The target is an HTH arsR-type domain-containing protein from Exiguobacterium.

Target sequence: MNDRIPIRFSALGDATRLQLIEALRNGPRSVNELAEQLHLRQPQTSKHLKLLLDAELITVERQANRRLYSLRPEAFRELVMWSNSLVQMEARMHRLDAHLKQIQPNVKGDGTNEKGIEDFD

Starting binder sequence: QDDEKRFLKRLKTIIETFMSKMEKRYKKLEKAGGDSEESKEMMKELEKDMKKFKKLYEDTEEELKELSQ

Predicted complex (target, then binder):
Amino acid sequence: MNDRIPIRFSALGDATRLQLIEALRNGPRSVNELAEQLHLRQPQTSKHLKLLLDAELITVERQANRRLYSLRPEAFRELVMWSNSLVQMEARMHRLDAHLKQIQPNVKGDGTNEKGIEDFD
Amino acid sequence: QDDEKRFLKRLKTIIETFMSKMEKRYKKLEKAGGDSEESKEMMKELEKDMKKFKKLYEDTEEELKELSQ
């Protein structure tokens, strides 16, 4: 399931939202607690939390009379796995380049060999 | 300036670069015409990677569209 990758990276690309993620590493927090900790106004804090919630990076649960936000660890594991998949794809492309060299020694097309670490041509 | 839009536009460019590199290699493998199981397996793996990146491209486009509204 890769349909969350762009929204998750977008949501993490903000300094305030990163601070919210850091604050949530210590356990569930209400919007009031987060706003106080980060010296933000509640409407501003709620707006950032909604973006993190829409990206499924956090969850919210009602406990008594308040809403508690928590990190969703599975989402972060998915980001790590996605990042690792890029490394694995690079390795597959390297093997493919070696295979292509074996079955077609001379390369056709424009031979501009300017420093493409990943560019065989 | 909307940092989210700028990030997604850069992500889209990175995706396009990877897709172009994969397509180029797919065509070379296809032209080499290898009947070997190794060549066929590599083509299948490449197709799978290309489908994943096409999906990622489409999801990135969708997110950019939503941020513009």

Every structure and every rise or fall in binding described here is a computed prediction, unconfirmed by measurement.

What does p.Leu11Gln do to the starting binder?

Leu11, in the binder's first helix, rests against the target's Pro6. The design ranks lower, so the starting sequence remains the working design. With glutamine here, the binder cannot be placed reliably on the target. A polar amide is probably a poor substitute for leucine against the nonpolar proline ring.

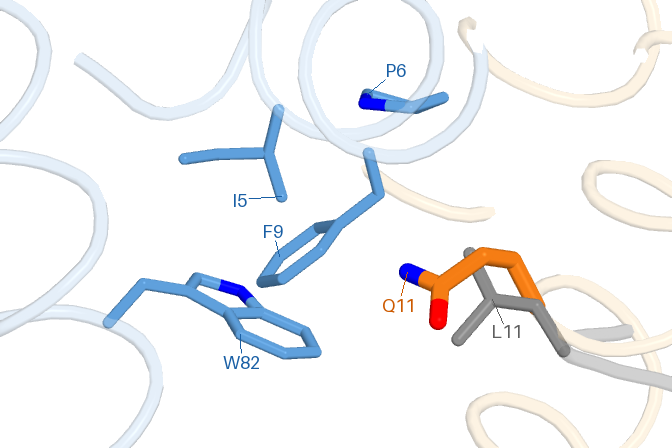
The p.Leu11Gln edit, with the old side chain in gray, the new one in orange and target residues Ile5, Pro6, Phe9 and Trp82 in blue. Throughout, dashed lines are the polar contacts of just the one model drawn; only those that persist from model to model count as bonds in the text.

How do p.Leu29Phe and p.Glu45Asp fare together?

The binder's Leu29, in the first helix, touches target Leu96 and Leu100, while its Glu45, in the second, lies against target Arg92. The design ranks about the same, and neither edit is kept. Phe29 meets target Leu96 and His99, and the shorter Asp45 has no stable partner. Each edit may be neutral, or their effects may cancel.

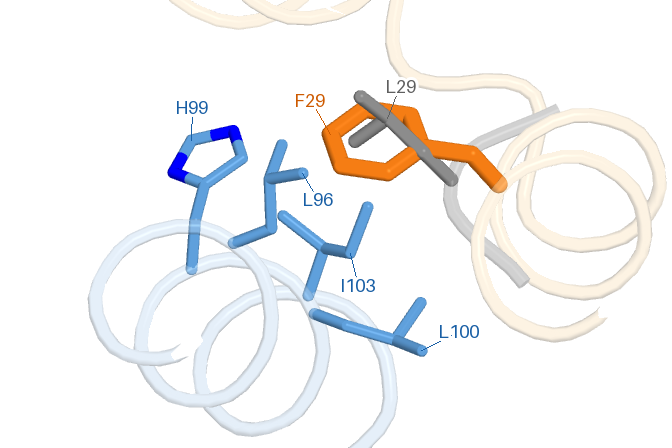
The p.Leu29Phe edit beside target Leu96, His99, Leu100 and Ile103.

What comes of p.Gln1Asp?

Gln1 sits in the loop at the binder's N-terminus and makes no lasting contact with the target. The design ranks higher and becomes the working design. Asp1 has no steady partner either, but binder Glu63 gains a salt bridge to target Arg4, and binder Met22 leaves target Met89. Local contacts do not explain the gain, though a negative charge near the start of a helix may stabilize it.

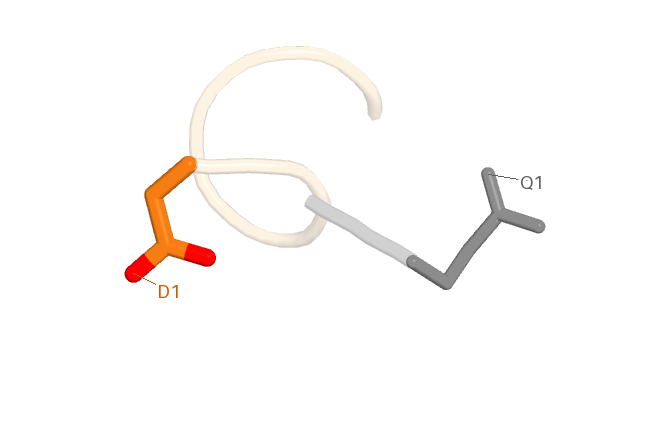
The p.Gln1Asp edit, with the old binder laid onto the new pose and no target residue near enough to draw.

What happens with p.Arg25Glu and p.Ser36His?

Arg25, in the binder's first helix, lies along target Met93, Leu96 and Leu100 and forms a salt bridge with Asp97. Ser36, in a binder loop, only grazes target His99. The design ranks far lower and is dropped. No dependable bound arrangement emerges. Losing the positive charge opposite target Asp97 is a likely cause, although this pair cannot separate the two edits.

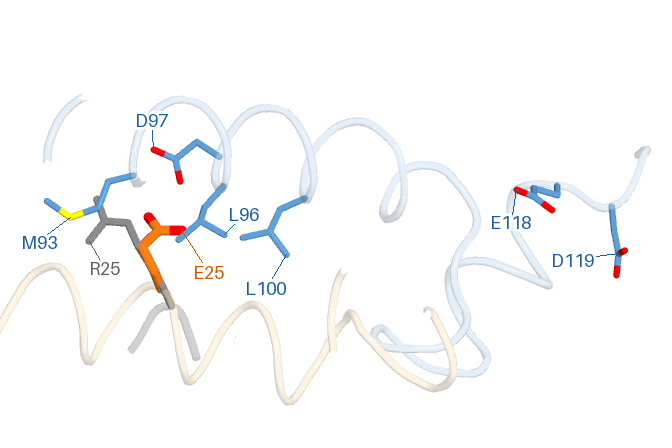
The p.Arg25Glu edit with target Met93, Leu96, Asp97, Leu100, Glu118 and Asp119.

How does the binder respond to p.Leu29Val?

Binder Leu29 nestles against target Leu96 and Leu100. The valine design ranks lower, so leucine stays. Val29 reaches the same leucines, but the binder shifts, parting its Thr60 from target Pro6 and breaking its Glu63 salt bridge to target Arg4. A shorter side chain may hold this patch only at the cost of fit elsewhere.

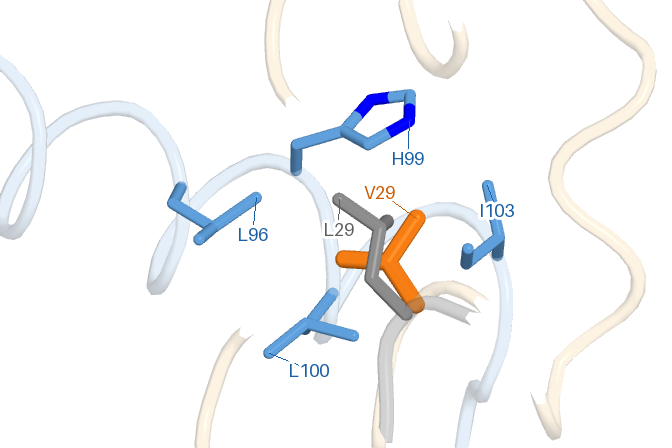
The p.Leu29Val edit facing target Leu96, His99, Leu100 and Ile103.

What is the effect of p.Phe7His?

Phe7, early in the binder's first helix, leans on target Phe9 and Ser10. The ranking is essentially unchanged, and the edit is not adopted. His7 hydrogen-bonds to target Ser10 and touches Gly13, but no longer meets Phe9. The new polar bond may roughly repay the lost aromatic contact.

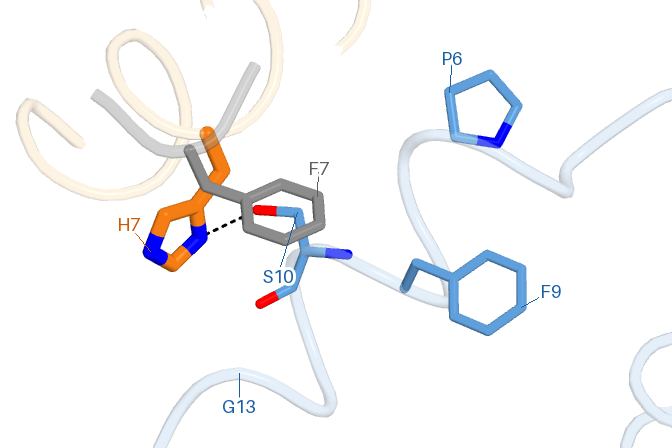
The p.Phe7His edit near target Pro6, Phe9, Ser10 and Gly13.

What does p.Glu45Asp do on its own?

In the working design, Glu45 touches target Arg92 and forms a salt bridge with Arg95. This design ranks lower and is set aside. Asp45 carries the same charge but holds no steady contact, probably because it is one carbon too short. Phe29 may have offset this loss in the earlier pair, though that design also lacked Asp1.

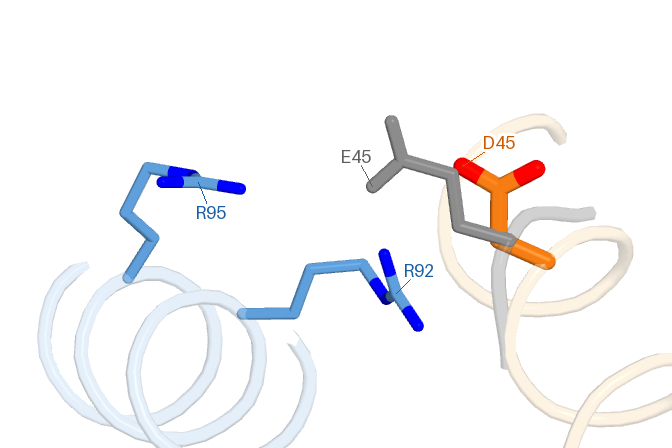
The p.Glu45Asp edit opposite target Arg92 and Arg95.

Where does p.Arg25Met leave the design?

Binder Arg25 pairs with target Asp97 while lying across Met93, Leu96 and Leu100. With methionine, the design ranks far lower, and arginine is retained. The predicted placement is too uncertain to yield contacts. Methionine offers a long nonpolar chain without a charge, so this result, like the one involving glutamate, suggests that the salt bridge is central.

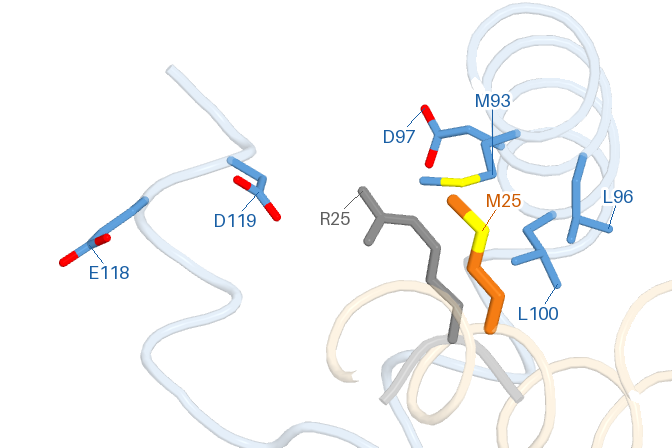
The p.Arg25Met edit among target Met93, Leu96, Asp97, Leu100, Glu118 and Asp119.

What about p.Leu8Tyr?

Leu8, in the binder's first helix, contacts target Pro6. The design ranks about level with the working design, which stays as it is. Tyr8 spreads over target Pro6, Ile7 and Ser10, but binder Thr60 loses target Pro6 and binder Glu63 loses its salt bridge to target Arg4. The ring's wider coverage seems to be balanced by those losses.

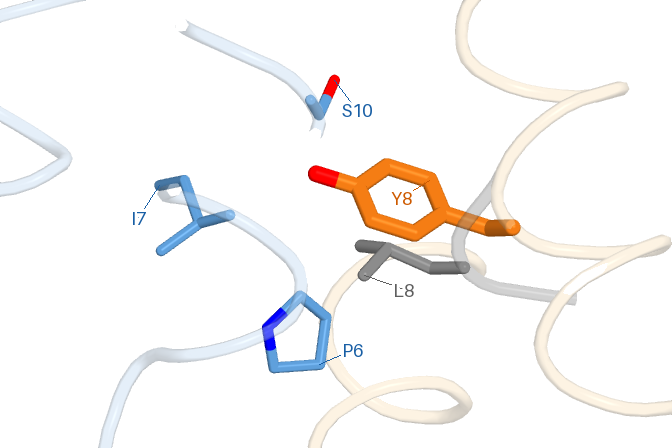
The p.Leu8Tyr edit alongside target Pro6, Ile7 and Ser10.

How does p.Met42His compare?

Met42, in the binder's second helix, sits against target Arg95, Leu96 and His99. The design ranks higher, and the edit is carried forward. His42 keeps the same neighbors, while binder Glu38 gains a hydrogen bond to target His99. A compact polar ring may suit this partly polar patch and help position the target's histidine for that bond.

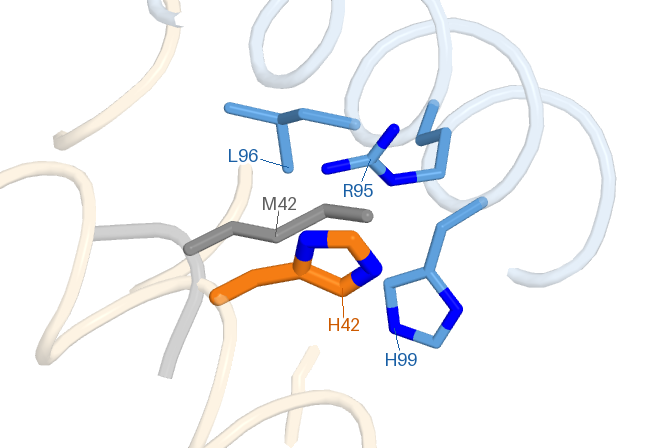
The p.Met42His edit with target Arg95, Leu96 and His99.

What follows from p.Phe18Tyr?

Phe18, midway along the binder's first helix, presses against target Met89. The ranking hardly moves, and phenylalanine stays. Tyr18 preserves that contact and adds a hydrogen bond to target Glu90. Such a bond may bring little net benefit when both groups could otherwise bond to water.

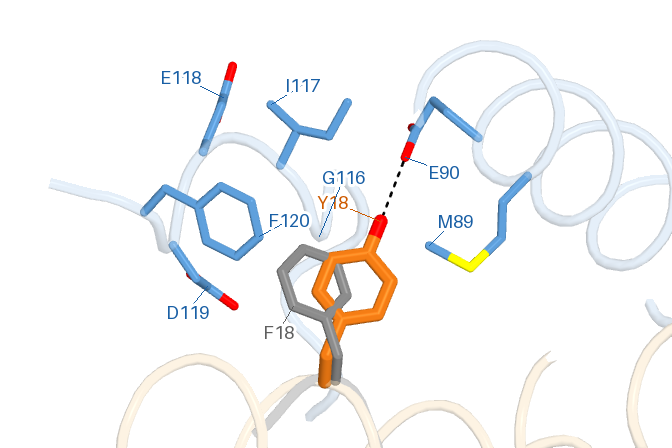
The p.Phe18Tyr edit with target Met89, Glu90 and the stretch from Gly116 to Phe120.

What do p.Glu4Tyr and p.Glu63Gln do as a pair?

Glu4, in the binder's first helix, forms a salt bridge with target Arg17. Glu63, in its second, forms one with target Arg4 and touches Ile7. The design ranks far lower, and both edits are discarded. Tyr4 lies against target Ile7 and Ser10, Gln63 only skims the target, and binder Leu8 and Thr60 come away from target Pro6. The lost charge pairs, the bulky ring or both could be responsible.

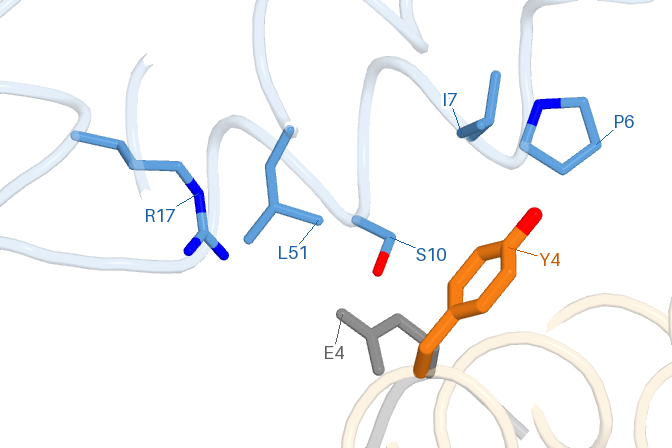
The p.Glu4Tyr edit near target Pro6, Ile7, Ser10, Arg17 and Leu51.

How does p.Leu56Asp turn out?

Leu56, in the binder's second helix, fits against target Ile5, Pro6 and Trp82. The design ranks lower and is not kept. Asp56 hydrogen-bonds to target Trp82 but gives up leucine's nonpolar contacts. The bond probably cannot repay the cost of putting a charge against this hydrophobic patch.

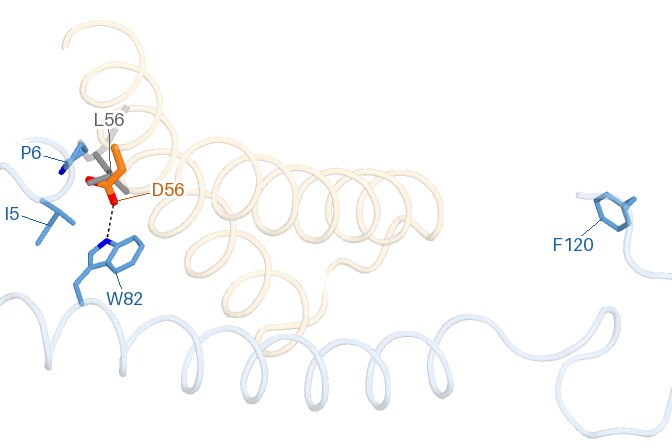
The p.Leu56Asp edit beside target Ile5, Pro6, Trp82 and Phe120.

What is the result of p.Glu38Ala?

Glu38, near the start of the binder's second helix, rests on target His99 and hydrogen-bonds to it. The alanine design ranks lower, so glutamate remains. Ala38 merely brushes the histidine, and its methyl group cannot make the bond. This supports the idea that the bond contributes to the gain seen with binder His42.

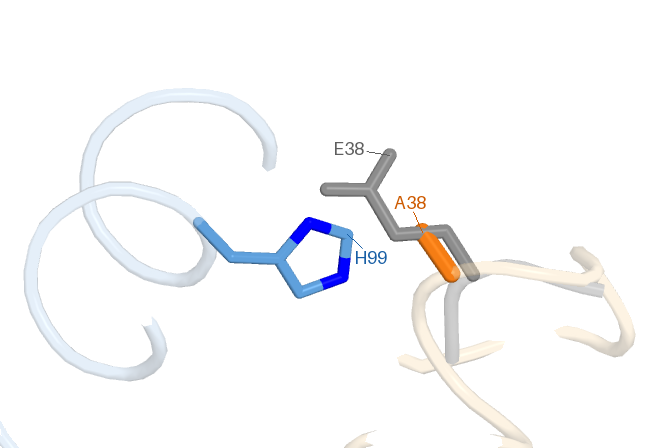
The p.Glu38Ala edit opposite target His99.

What happens when p.Lys21Asp accompanies p.Leu56Phe?

Lys21, in the working design's first helix, has no consistent target partner, whereas its Leu56 touches target Ile5, Pro6 and Trp82. The design ranks higher, and both edits join the working design. Asp21 also lacks a steady partner, Phe56 keeps leucine's neighbors, and binder Glu62 now reaches target Asn2. An aromatic ring may fill the hydrophobic patch more fully, but the charge reversal at binder position 21 could also contribute.

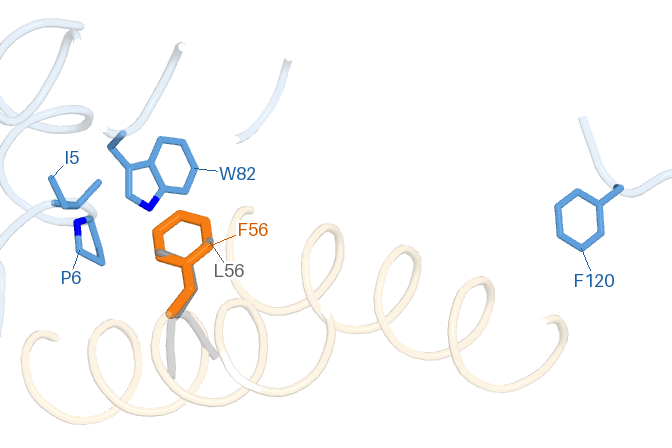
The p.Leu56Phe edit with target Ile5, Pro6, Trp82 and Phe120.

How does a design with p.Phe7Ile and p.Asp59Ala rank?

Binder Phe7 meets target Phe9 and Ser10. Asp59, in the binder's second helix, touches target Asn2 and Pro6 and sits near the target's similarly charged Asp3. The design ranks lower, and neither edit is retained. Ile7 contacts target Ser10 and Gly13 but not Phe9, and Ala59 keeps only Pro6. Binder Phe56 also loses target Pro6, and binder Glu62 and Glu63 lose their links to target Asn2. These losses may outweigh any relief of repulsion, though neither edit can be singled out.

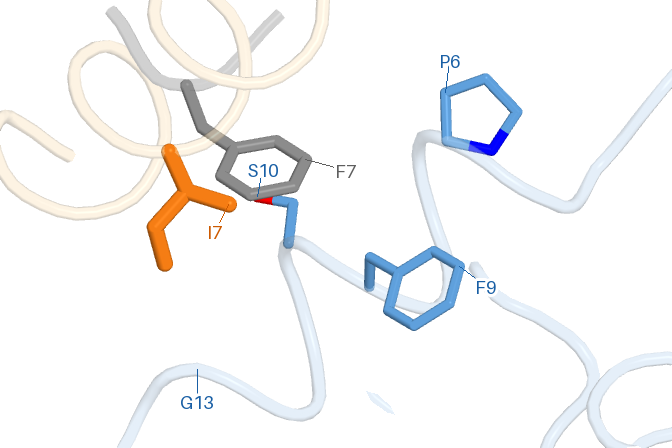
The p.Phe7Ile edit facing target Pro6, Phe9, Ser10 and Gly13.

What does p.Phe53Leu bring?

Phe53, in the binder's second helix, spans target Leu86 and Met89. This design ranks lower, leaving the working design unchanged. Leu53 reaches target Met89 but not Leu86, and several contacts rearrange elsewhere. The smaller side chain probably covers too little of this nonpolar surface.

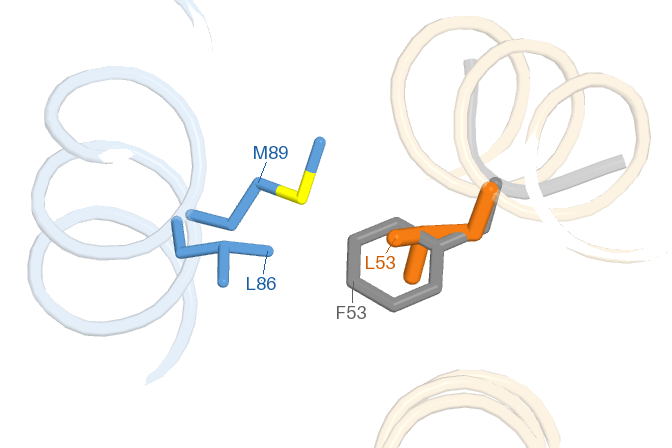
The p.Phe53Leu edit next to target Leu86 and Met89.

What comes of combining p.Glu4Met and p.Lys52Met?

In the working design, Glu4 now lies against target Leu51, without its earlier salt bridge. Lys52, in the binder's second helix, sits near target Arg92, another positive charge. The design ranks higher, and both edits are kept. Met4 settles against target Ile7, Ser10, Ala11 and Leu51, with a backbone hydrogen bond to Ser10, while Met52 meets target Trp82 and Ser85. Binder Asp3 also comes close to the similarly charged target Asp14. Broader nonpolar contact and less repulsion from target Arg92 plausibly explain the gain, but each edit's share is unknown.

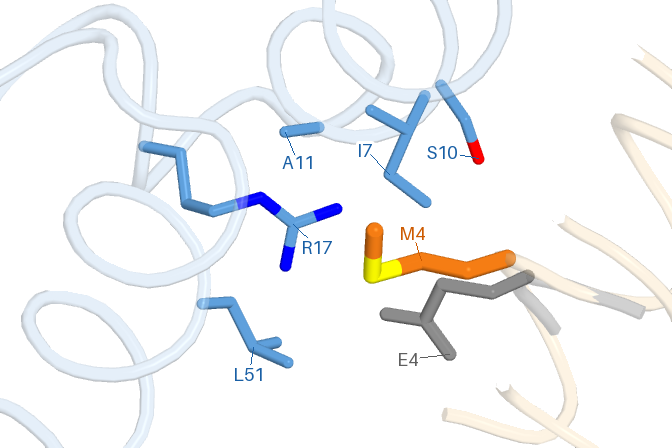
The p.Glu4Met edit among target Ile7, Ser10, Ala11, Arg17 and Leu51.

Which design ranks highest overall?

It carries p.Gln1Asp, p.Glu4Met, p.Lys21Asp, p.Met42His, p.Lys52Met and p.Leu56Phe. It ranks far higher than the starting binder, and its interface is predicted with confidence.

Final binder sequence: DDDMKRFLKRLKTIIETFMSDMEKRYKKLEKAGGDSEESKEHMKELEKDMKMFKKFYEDTEEELKELSQ

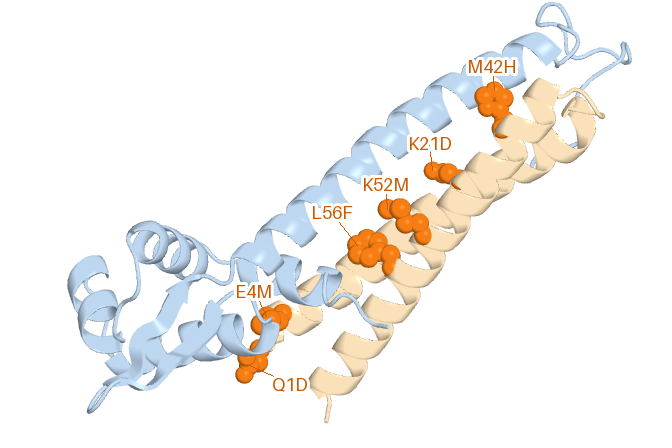
The whole final complex, with the target in pale blue, the binder in pale orange and the side chains that differ from the start as orange spheres.

What does this target want from a binder?

The predictions favor two helices that cover the target's hydrophobic patches, flanked by well-placed polar groups. Around target Pro6, Trp82, Leu86 and Met89, they favor substantial nonpolar side chains, namely the binder's Leu11, Phe53 and Leu56 or Phe56. Against target Leu96 and Leu100, binder position 29 appears to need at least leucine's reach. Methionines at binder positions 4 and 52 are favored as a pair, as is Phe56 with Asp21, and Asp1 helps without any steady contact of its own.

Among polar contacts, the clearest predicted need is binder Arg25 opposite target Asp97. The predictions also favor binder Glu38 and His42 around target His99, and the full length of Glu45 near target Arg92 and Arg95. They disfavor removing the positive charge at binder position 25, placing polar groups at 11 or 56, shrinking 29, 38, 45 or 53, and combining Tyr4 with Gln63 or Ile7 with Ala59. Extra hydrogen bonds from binder position 7 or 18, or a larger ring at 8, leave predicted binding about where it is.